# Shaping a minibinder for N-acetylglutamate synthase

The target is N-acetylglutamate synthase from Robiginitomaculaceae, or possibly one domain of it.

Target sequence: MKLSLDNRVFIPVENSDNGVVSSKTRFHFWQQGIVFYADYFGGDVREGHIIGQFNDNGHGEMLYHCLTTDRDLKAGKATAKFSENQDGRLVMDLDWQWISGDESQGVSRYEEITDQELMKCPVP

Starting binder: QSPELTSLKRVVARQGERRADRRIEEGADREEVERIVREMAERIDRAESAEEVYALRVEMRRRLQ

Computed backbone of the complex, before any changes:
């Protein structure tokens, strides 16, 4: 395994309008071996969590859930593909869907945000 | 303070605790590592902005490397 999400922070940069995340949502990742985790919050997300793992091909699979600011509970699953942009930052592309039986699906893109950027634009 | 700042403080403090655990497992002096974590946690708790918490995150990683 060559990719590490440890201590990386992501923000959504391209998103379908059918999710609860926004440009104010921050995803704080950590990793132990092939298993990765995140806490996310901001915008309409009061508190959110991810658990996931890397596959042999370097893609990720994950479960996520959150409590929204409107007190709704939501859960879903996703697969993740990782790449680097021109600046050497990680890009995470999700193909997600609701966990329940009548699945709706979407796509979203996230970009790594640096410590310098976080200190300059430190929303939440 | 805002709920978002509260959540950020918690996340950053936990990052420090996880990093400290790794340093101790790797053979760092437990007493010194725990002192650093306590000091950083106290400073994080007193922070008044997300800017300050993110700066403390950077300092904590440096001190616990």
């Amino acid at each position: 395994m060559k990719l590490s999400l440890d201590n990386r922070v992501f923000i959504p940069v391209e998103n379908s309008d059918n999710g609860v995340v926004s440009s104010k949502t921050r995803f704080h990742f950590w990793q132990q071996g092939i298993v990765f985790y995140a806490d996310y919050f901001g915008g309409d997300v009061r508190e959110g969590h991810i658990i996931g793992q890397f596959n042999d091909n370097g893609h990720g699979e994950m479960l996520y859930h959150c409590l929204t600011t409107d007190r709704d509970l939501k859960a879903g699953k996703a697969t993740a593909k990782f790449s680097e942009n021109q600046d050497g930052r990680l890009v995470m592309d999700l193909d997600w869907q609701w966990i329940s039986g009548d699945e709706s699906q979407g796509v979203s893109r996230y970009e790594e945000i640096t410590d310098q950027e976080l200190m300059k634009c430190p929303v939440p | 303070q805002s709920p978002e700042l509260t959540s950020l403080k918690r996340v950053v403090a936990r990052q420090g605790e996880r990093r400290a655990d790794r340093r101790i497992e790797e053979g760092a002096d437990r007493e010194e590592v725990e002192r650093i974590v306590r000091e950083m946690a106290e400073r994080i708790d007193r922070a008044e902005s997300a800017e300050e918490v993110y700066a403390l995150r950077v300092e904590m990683r440096r001190r616990l490397q």

Nothing here was measured: both the structures and the outcomes come from computer prediction.

## The target's strands and Asp115

The first trial changes the binder's glutamine 15 to histidine, arginine 22 to lysine and glutamate 51 to glutamine, and it ranks higher than the starting design. Gln15, in helix 1, only grazed the target. His15 rests against the target's His28 and Trp30 and hydrogen-bonds to its Asp39, a plausible fit for a ring that is both aromatic and polar. Lys22 loses the arginine's links to the target's Asp6 and Gln31, while Gln51, in helix 3, shifts from the target's Pro122 to Met119. No single mutation can take the credit, and all three carry forward as the reference, the best design so far.

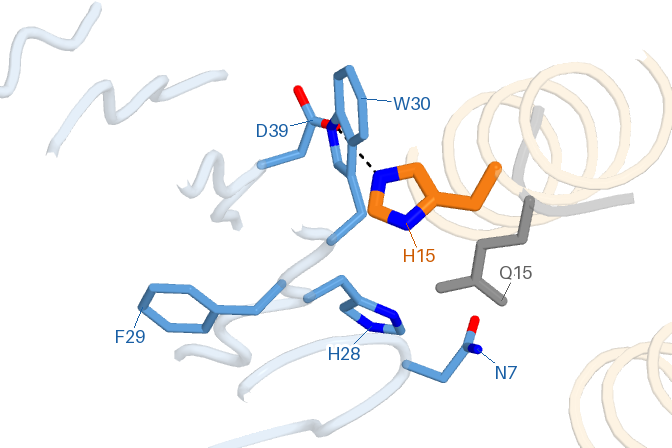
Glutamine 15 to histidine, with the old side chain gray, the new one orange, and target residues including His28, Trp30 and Asp39 blue. Throughout, dashed lines are the polar contacts of just the one model drawn; the discussion ignores those that don't recur across predictions.

Trial 2 pairs arginine 19 to glutamine with arginine 61 to glutamate, and comes out behind in the prediction. Position 19 had little contact to lose, but Arg61 formed a salt bridge with the target's Asp115. Glutamate puts a negative charge beside that aspartate, a likely source of repulsion. The binder's His15 also loses its hydrogen bond to the target's Asp39.

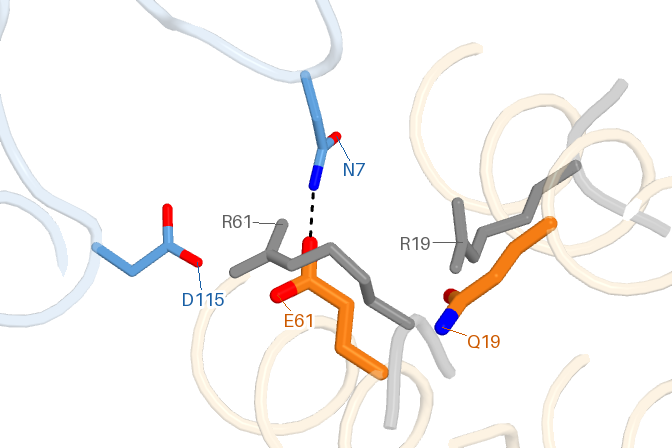
Arginine 61 to glutamate and arginine 19 to glutamine, with the target's Asn7 and Asp115.

With lysine replacing arginine 14 and glutamate replacing alanine 50, trial 3 is predicted to bind more tightly. Lys14 keeps the salt bridge to the target's Asp39 and now also lies snugly against that residue. Glu50 just brushes the target's Pro122, where alanine leaned on Pro124. The closer fit of lysine may be what helps, though the pair is not separated. Both join the reference.

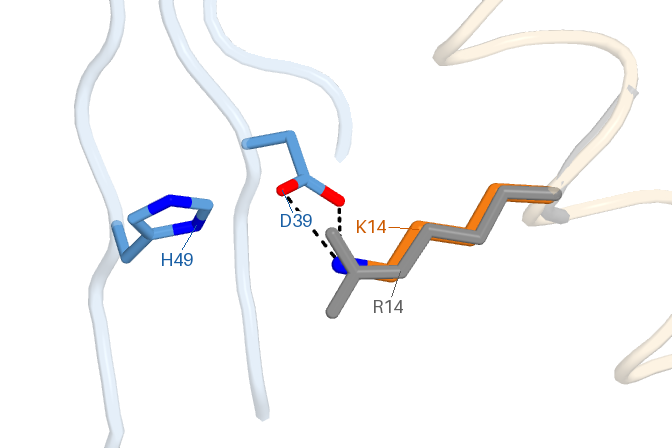
Arginine 14 to lysine, with the target's Asp39 and His49.

## Around the target's His28, Asp39 and Phe41

Trial 4 takes valine 11 to leucine, glutamate 50 to leucine and valine 58 to arginine. It ranks lower, so the reference stands. Leu11 meets the same target residues as valine (His28, Asp39 and Phe41), Arg58 keeps Asp115 and Met119 as partners, and Leu50 settles on the target's Pro122. The binder's Lys14 fits less closely, but the contacts offer no clear explanation.

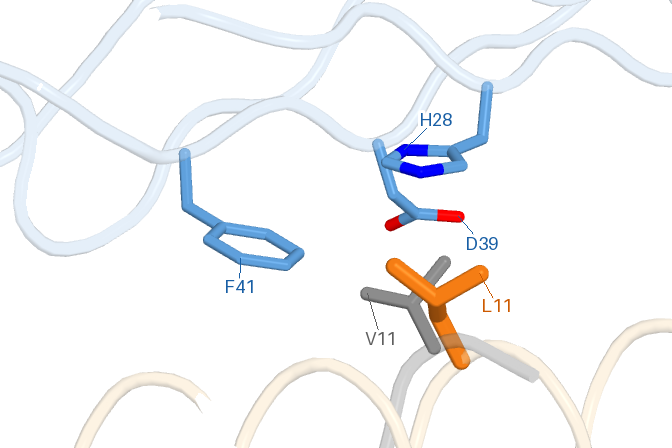
Valine 11 to leucine, with the target's His28, Asp39 and Phe41.

In trial 5, valine 11 to isoleucine, lysine 14 to glutamate and glutamate 50 to tyrosine give a design predicted to bind more weakly. Ile11 retains valine's neighbors, and Tyr50 reaches the target's Val123. The likeliest culprit is Glu14, which turns a salt bridge with the target's Asp39 into a meeting of negative charges.

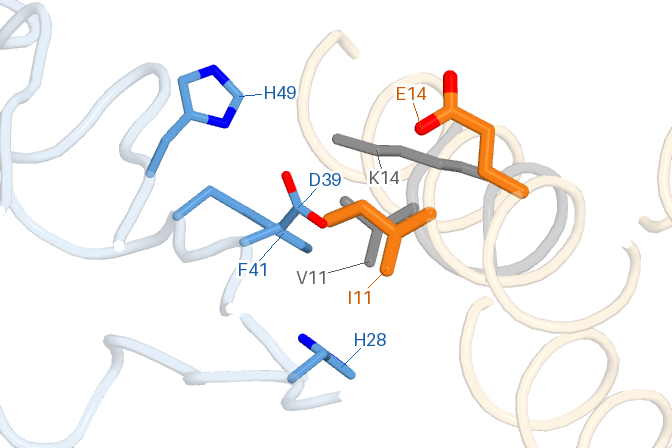
Valine 11 to isoleucine and lysine 14 to glutamate, with the target's His28, Asp39 and Phe41.

Trial 6, lysine 14 to tyrosine plus histidine 15 to methionine, falls behind the reference. Both new side chains touch the target's Trp30, but its Asp39 loses the lysine's salt bridge and the histidine's hydrogen bond. Met15 also trades the target's His28 and Phe29 for Asn7. Nonpolar contact seems a poor substitute for partnering the aspartate.

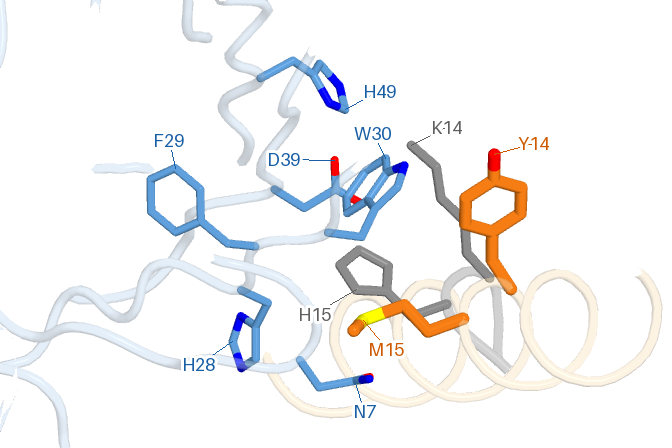
Histidine 15 to methionine and lysine 14 to tyrosine, with the target's His28, Trp30 and Asp39.

Changing leucine 8 to isoleucine and arginine 18 to glutamate, in trial 7, lowers the ranking. Ile8 still sits on the target's Phe41, Glu18 still lies against its Trp30, and new polar links even form elsewhere. The contacts do not account for the drop, although a positive arginine generally suits the electron-rich face of a tryptophan better than a glutamate does.

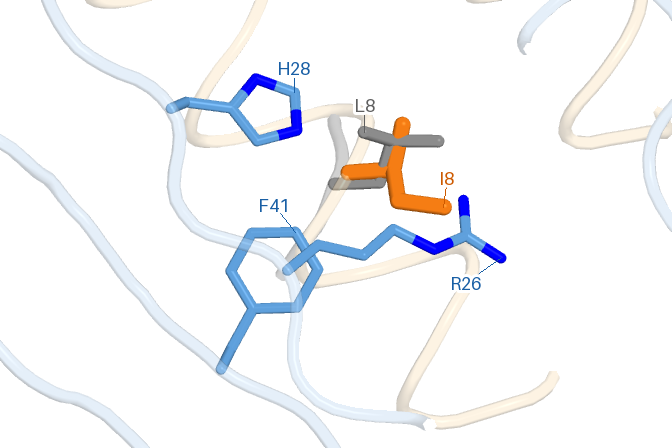
Leucine 8 to isoleucine, with the target's Arg26, His28 and Phe41.

## Helix 1, helix 3 and the target's C-terminal end

Trial 8 brings leucine 8 to tryptophan and glutamate 50 to phenylalanine, and ranks far lower. Trp8 spreads beyond the target's Phe41 to His28 and Leu118, while Phe50 lies along its Val123 and Pro124. Meanwhile, the binder's Tyr54 leaves the target's His28, and Val58 leaves Asp115 and Met119. The bulky rings may be nudging helix 3 out of place.

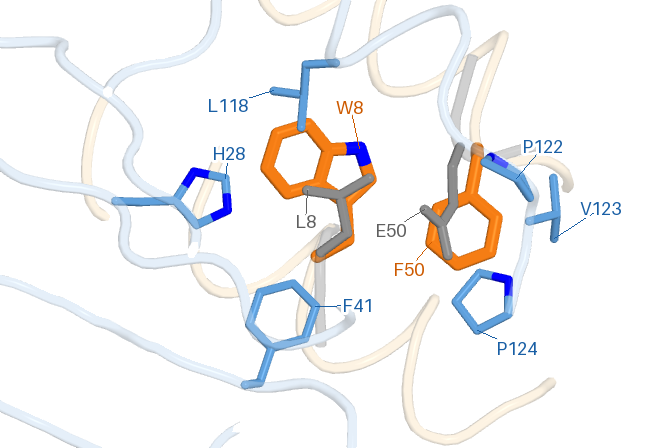
Leucine 8 to tryptophan and glutamate 50 to phenylalanine, with the target's Phe41, Leu118, Val123 and Pro124.

Arginine 10 to leucine and tyrosine 54 to arginine put trial 9 far behind in the prediction. Leu10 gives up a salt bridge with the target's Glu47. Tyr54 spanned the target's His28, Leu118 and Met119, whereas Arg54 keeps only Leu118, adding a hydrogen bond to its backbone. A broad ring probably covers this largely nonpolar patch better than a flexible, charged chain.

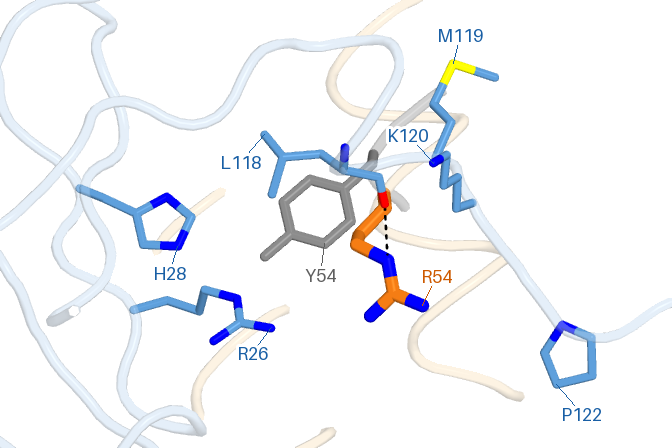
Tyrosine 54 to arginine, with the target's His28, Leu118 and Met119.

Trial 10 combines histidine 15 to phenylalanine with arginine 18 to alanine, and predicted binding is much weaker. Phe15 cannot hydrogen-bond to the target's Asp39, and it abandons His28, Phe29 and Trp30 for Asn7. Ala18 is too short to reach the target's Trp30 as arginine did. A ring alone does not appear to be enough at position 15.

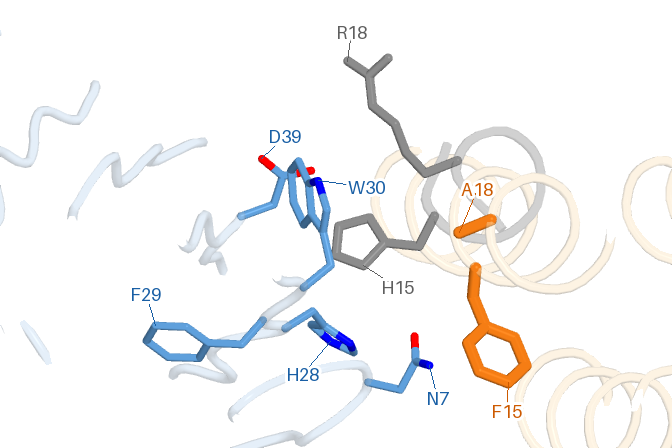
Histidine 15 to phenylalanine and arginine 18 to alanine, with the target's Asn7, Trp30 and Asp39.

For trial 11, the mutations are leucine 8 to phenylalanine and glutamate 50 to isoleucine, and the ranking drops sharply. Phe8 adds the target's His28 and Pro124 to Phe41, and Ile50 runs along its last residues, Pro122 to Pro124. However, the binder's Ser7 comes off the target's Phe41, and Val11 comes off His28. As in trial 8, added hydrophobic contact seems to displace existing packing.

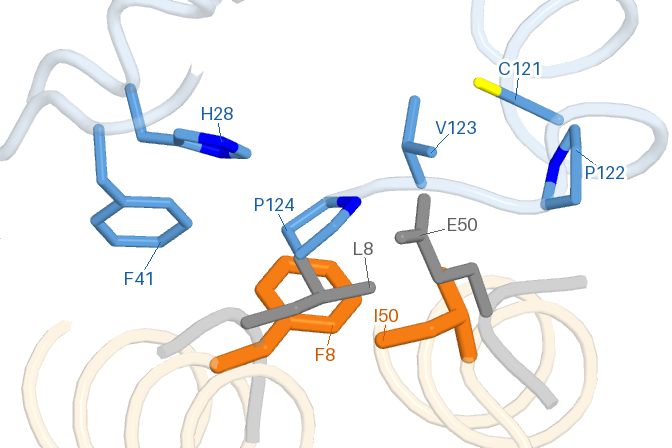
Leucine 8 to phenylalanine and glutamate 50 to isoleucine, with the target's His28, Phe41 and Pro122 to Pro124.

Trial 12 turns glutamine 51 to aspartate and tyrosine 54 to histidine, and is predicted to bind far more weakly. The shorter Asp51 keeps the target's Met119 but loses Pro122 and a hydrogen bond to the Lys120 backbone. His54 holds the target's Leu118 and Met119 yet misses His28, as Arg54 did. That suggests tyrosine is valuable for linking the target's strand to its helix.

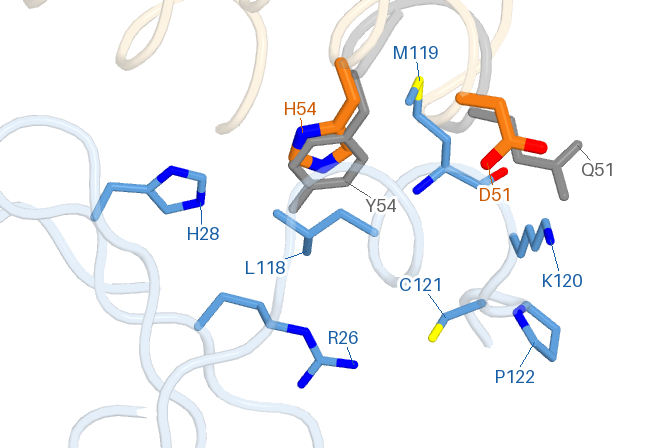
Glutamine 51 to aspartate and tyrosine 54 to histidine, with the target's His28, Met119, Lys120 and Pro122.

## The target's Asn7, Asp115 and Phe41

Leucine 8 to asparagine, together with arginine 57 to tyrosine, leaves trial 13 far below the reference. Asn8 stays on the target's Phe41 but offers the ring less nonpolar surface. Arg57 both hydrogen-bonded to the target's Asn7 backbone and formed a salt bridge with Asp115. Tyr57 does neither, resting on the target's Leu118 instead, which probably fails to compensate.

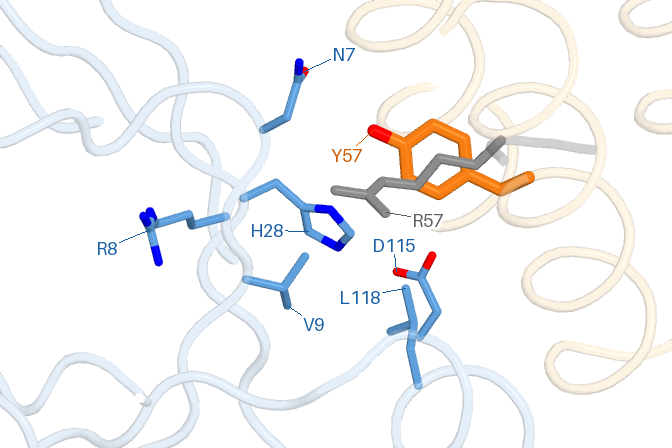
Arginine 57 to tyrosine, with the target's Asn7, Asp115 and Leu118.

Trial 14 makes arginine 18 to methionine and arginine 61 to leucine, and comes out behind. Met18 preserves contact with the target's Trp30, and Leu61 with its Asn7, but the salt bridge from position 61 to Asp115 is gone. So is the one from the binder's Arg10 to the target's Glu47. Read alongside trial 2, this suggests position 61 benefits from a positive charge.

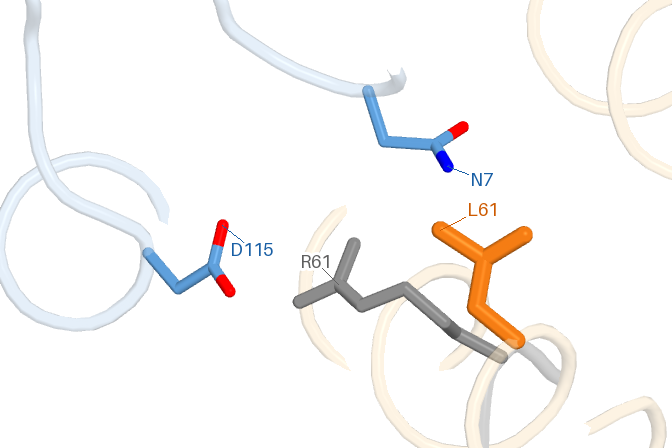
Arginine 61 to leucine, with the target's Asn7 and Asp115.

In trial 15, glutamate 4 to aspartate and arginine 19 to threonine come out ahead in the prediction. Asp4, like the glutamate, only skims the target near Phe41. Thr19 hydrogen-bonds to the target's Asn7, where arginine had no lasting partner. The binder's Lys22 also engages the target's Asp6 and Gln31 backbone. These polar links plausibly secure this end of helix 1, and both mutations enter the reference.

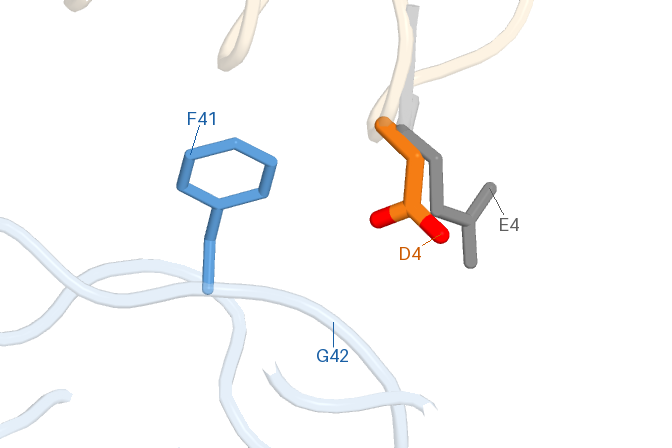
Glutamate 4 to aspartate, with the target's Phe41 and Gly42.

Trial 16 changes histidine 15 to leucine, alanine 55 to isoleucine and arginine 57 to alanine, and ranks below the new reference. Ile55 touches the target's Met119, as alanine did. Leu15 retains only the target's Trp30, dropping the hydrogen bond to Asp39, and Ala57 reaches neither Asn7 nor Asp115. Thr19's hydrogen bond disappears too, so lost polar pairing is the probable cost.

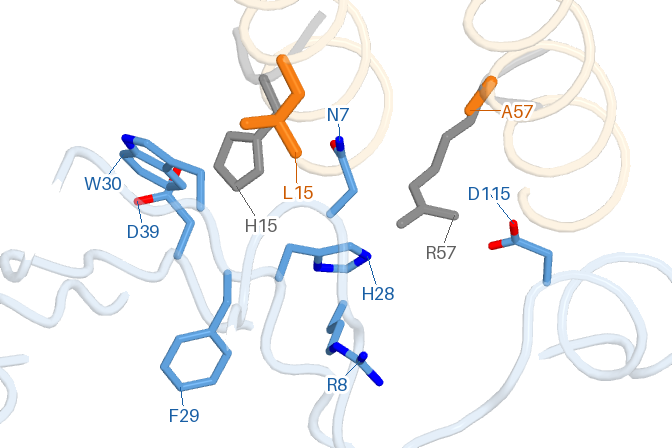
Histidine 15 to leucine and arginine 57 to alanine, with the target's Asn7, Trp30, Asp39 and Asp115.

With leucine 8 to glutamine and alanine 55 to lysine, trial 17 is predicted to bind more weakly. Gln8 remains on the target's Phe41 and Lys55 on its Met119. No lost contact explains the result, though both mutations set polar side chains against hydrophobic ones.

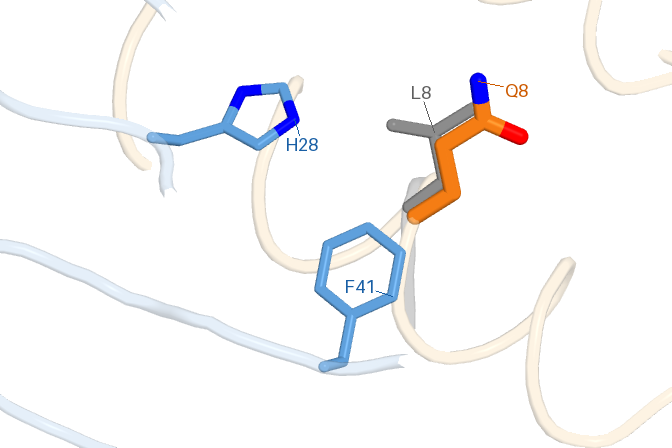
Leucine 8 to glutamine, with the target's His28 and Phe41.

Trial 18, serine 7 to valine and valine 11 to isoleucine, ranks about level with the reference and is not kept. Val7 adds the target's Glu47 to serine's contact with Phe41, and Ile11 keeps valine's partners. Isoleucine seems tolerable here, which points to the other mutations as the trouble in trial 5.

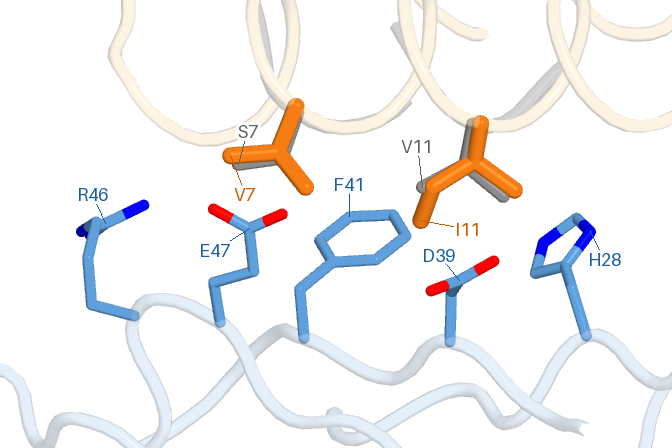
Valine 11 to isoleucine and serine 7 to valine, with the target's His28, Asp39, Phe41 and Glu47.

## The whole interface

The best design is the one from trial 15, carrying Asp4, Lys14, His15, Thr19, Lys22, Glu50 and Gln51. It ranks far higher than the start, and its interface is predicted with confidence.

Final binder: QSPDLTSLKRVVAKHGERTADKRIEEGADREEVERIVREMAERIDRAESEQEVYALRVEMRRRLQ

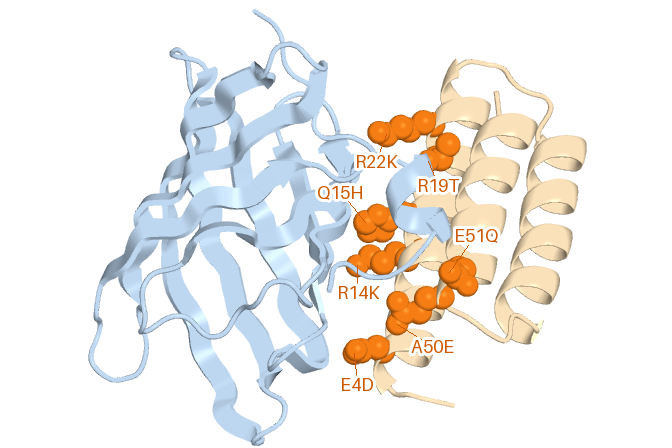
The final complex, with the target pale blue, the binder pale orange and side chains that differ from the start as orange spheres.

Since mutations always came in groups, each position's preference is an inference. On helix 1, the predictions favor leucine at 8 against the target's Phe41, with compact side chains at 7 and 11. They favor a positive lysine at 14 and a hydrogen-bonding histidine at 15 for the target's Asp39, and arginine at 18 against its Trp30. Thr19 and Lys22 supply polar partners for the target's Asn7 and Asp6.

On helix 3, they favor tyrosine at 54, spanning the target's His28, Leu118 and Met119, with Gln51, Ala55 and Val58 gathered around that methionine. Arginines at 57 and 61 answer the negative charge of the target's Asp115.

The predictions disfavor acidic residues facing the target's Asp39 or Asp115, large rings or polar amides at binder position 8, and large hydrophobic side chains at 50. Above all, they discourage trading a well-placed salt bridge or hydrogen bond for more nonpolar contact.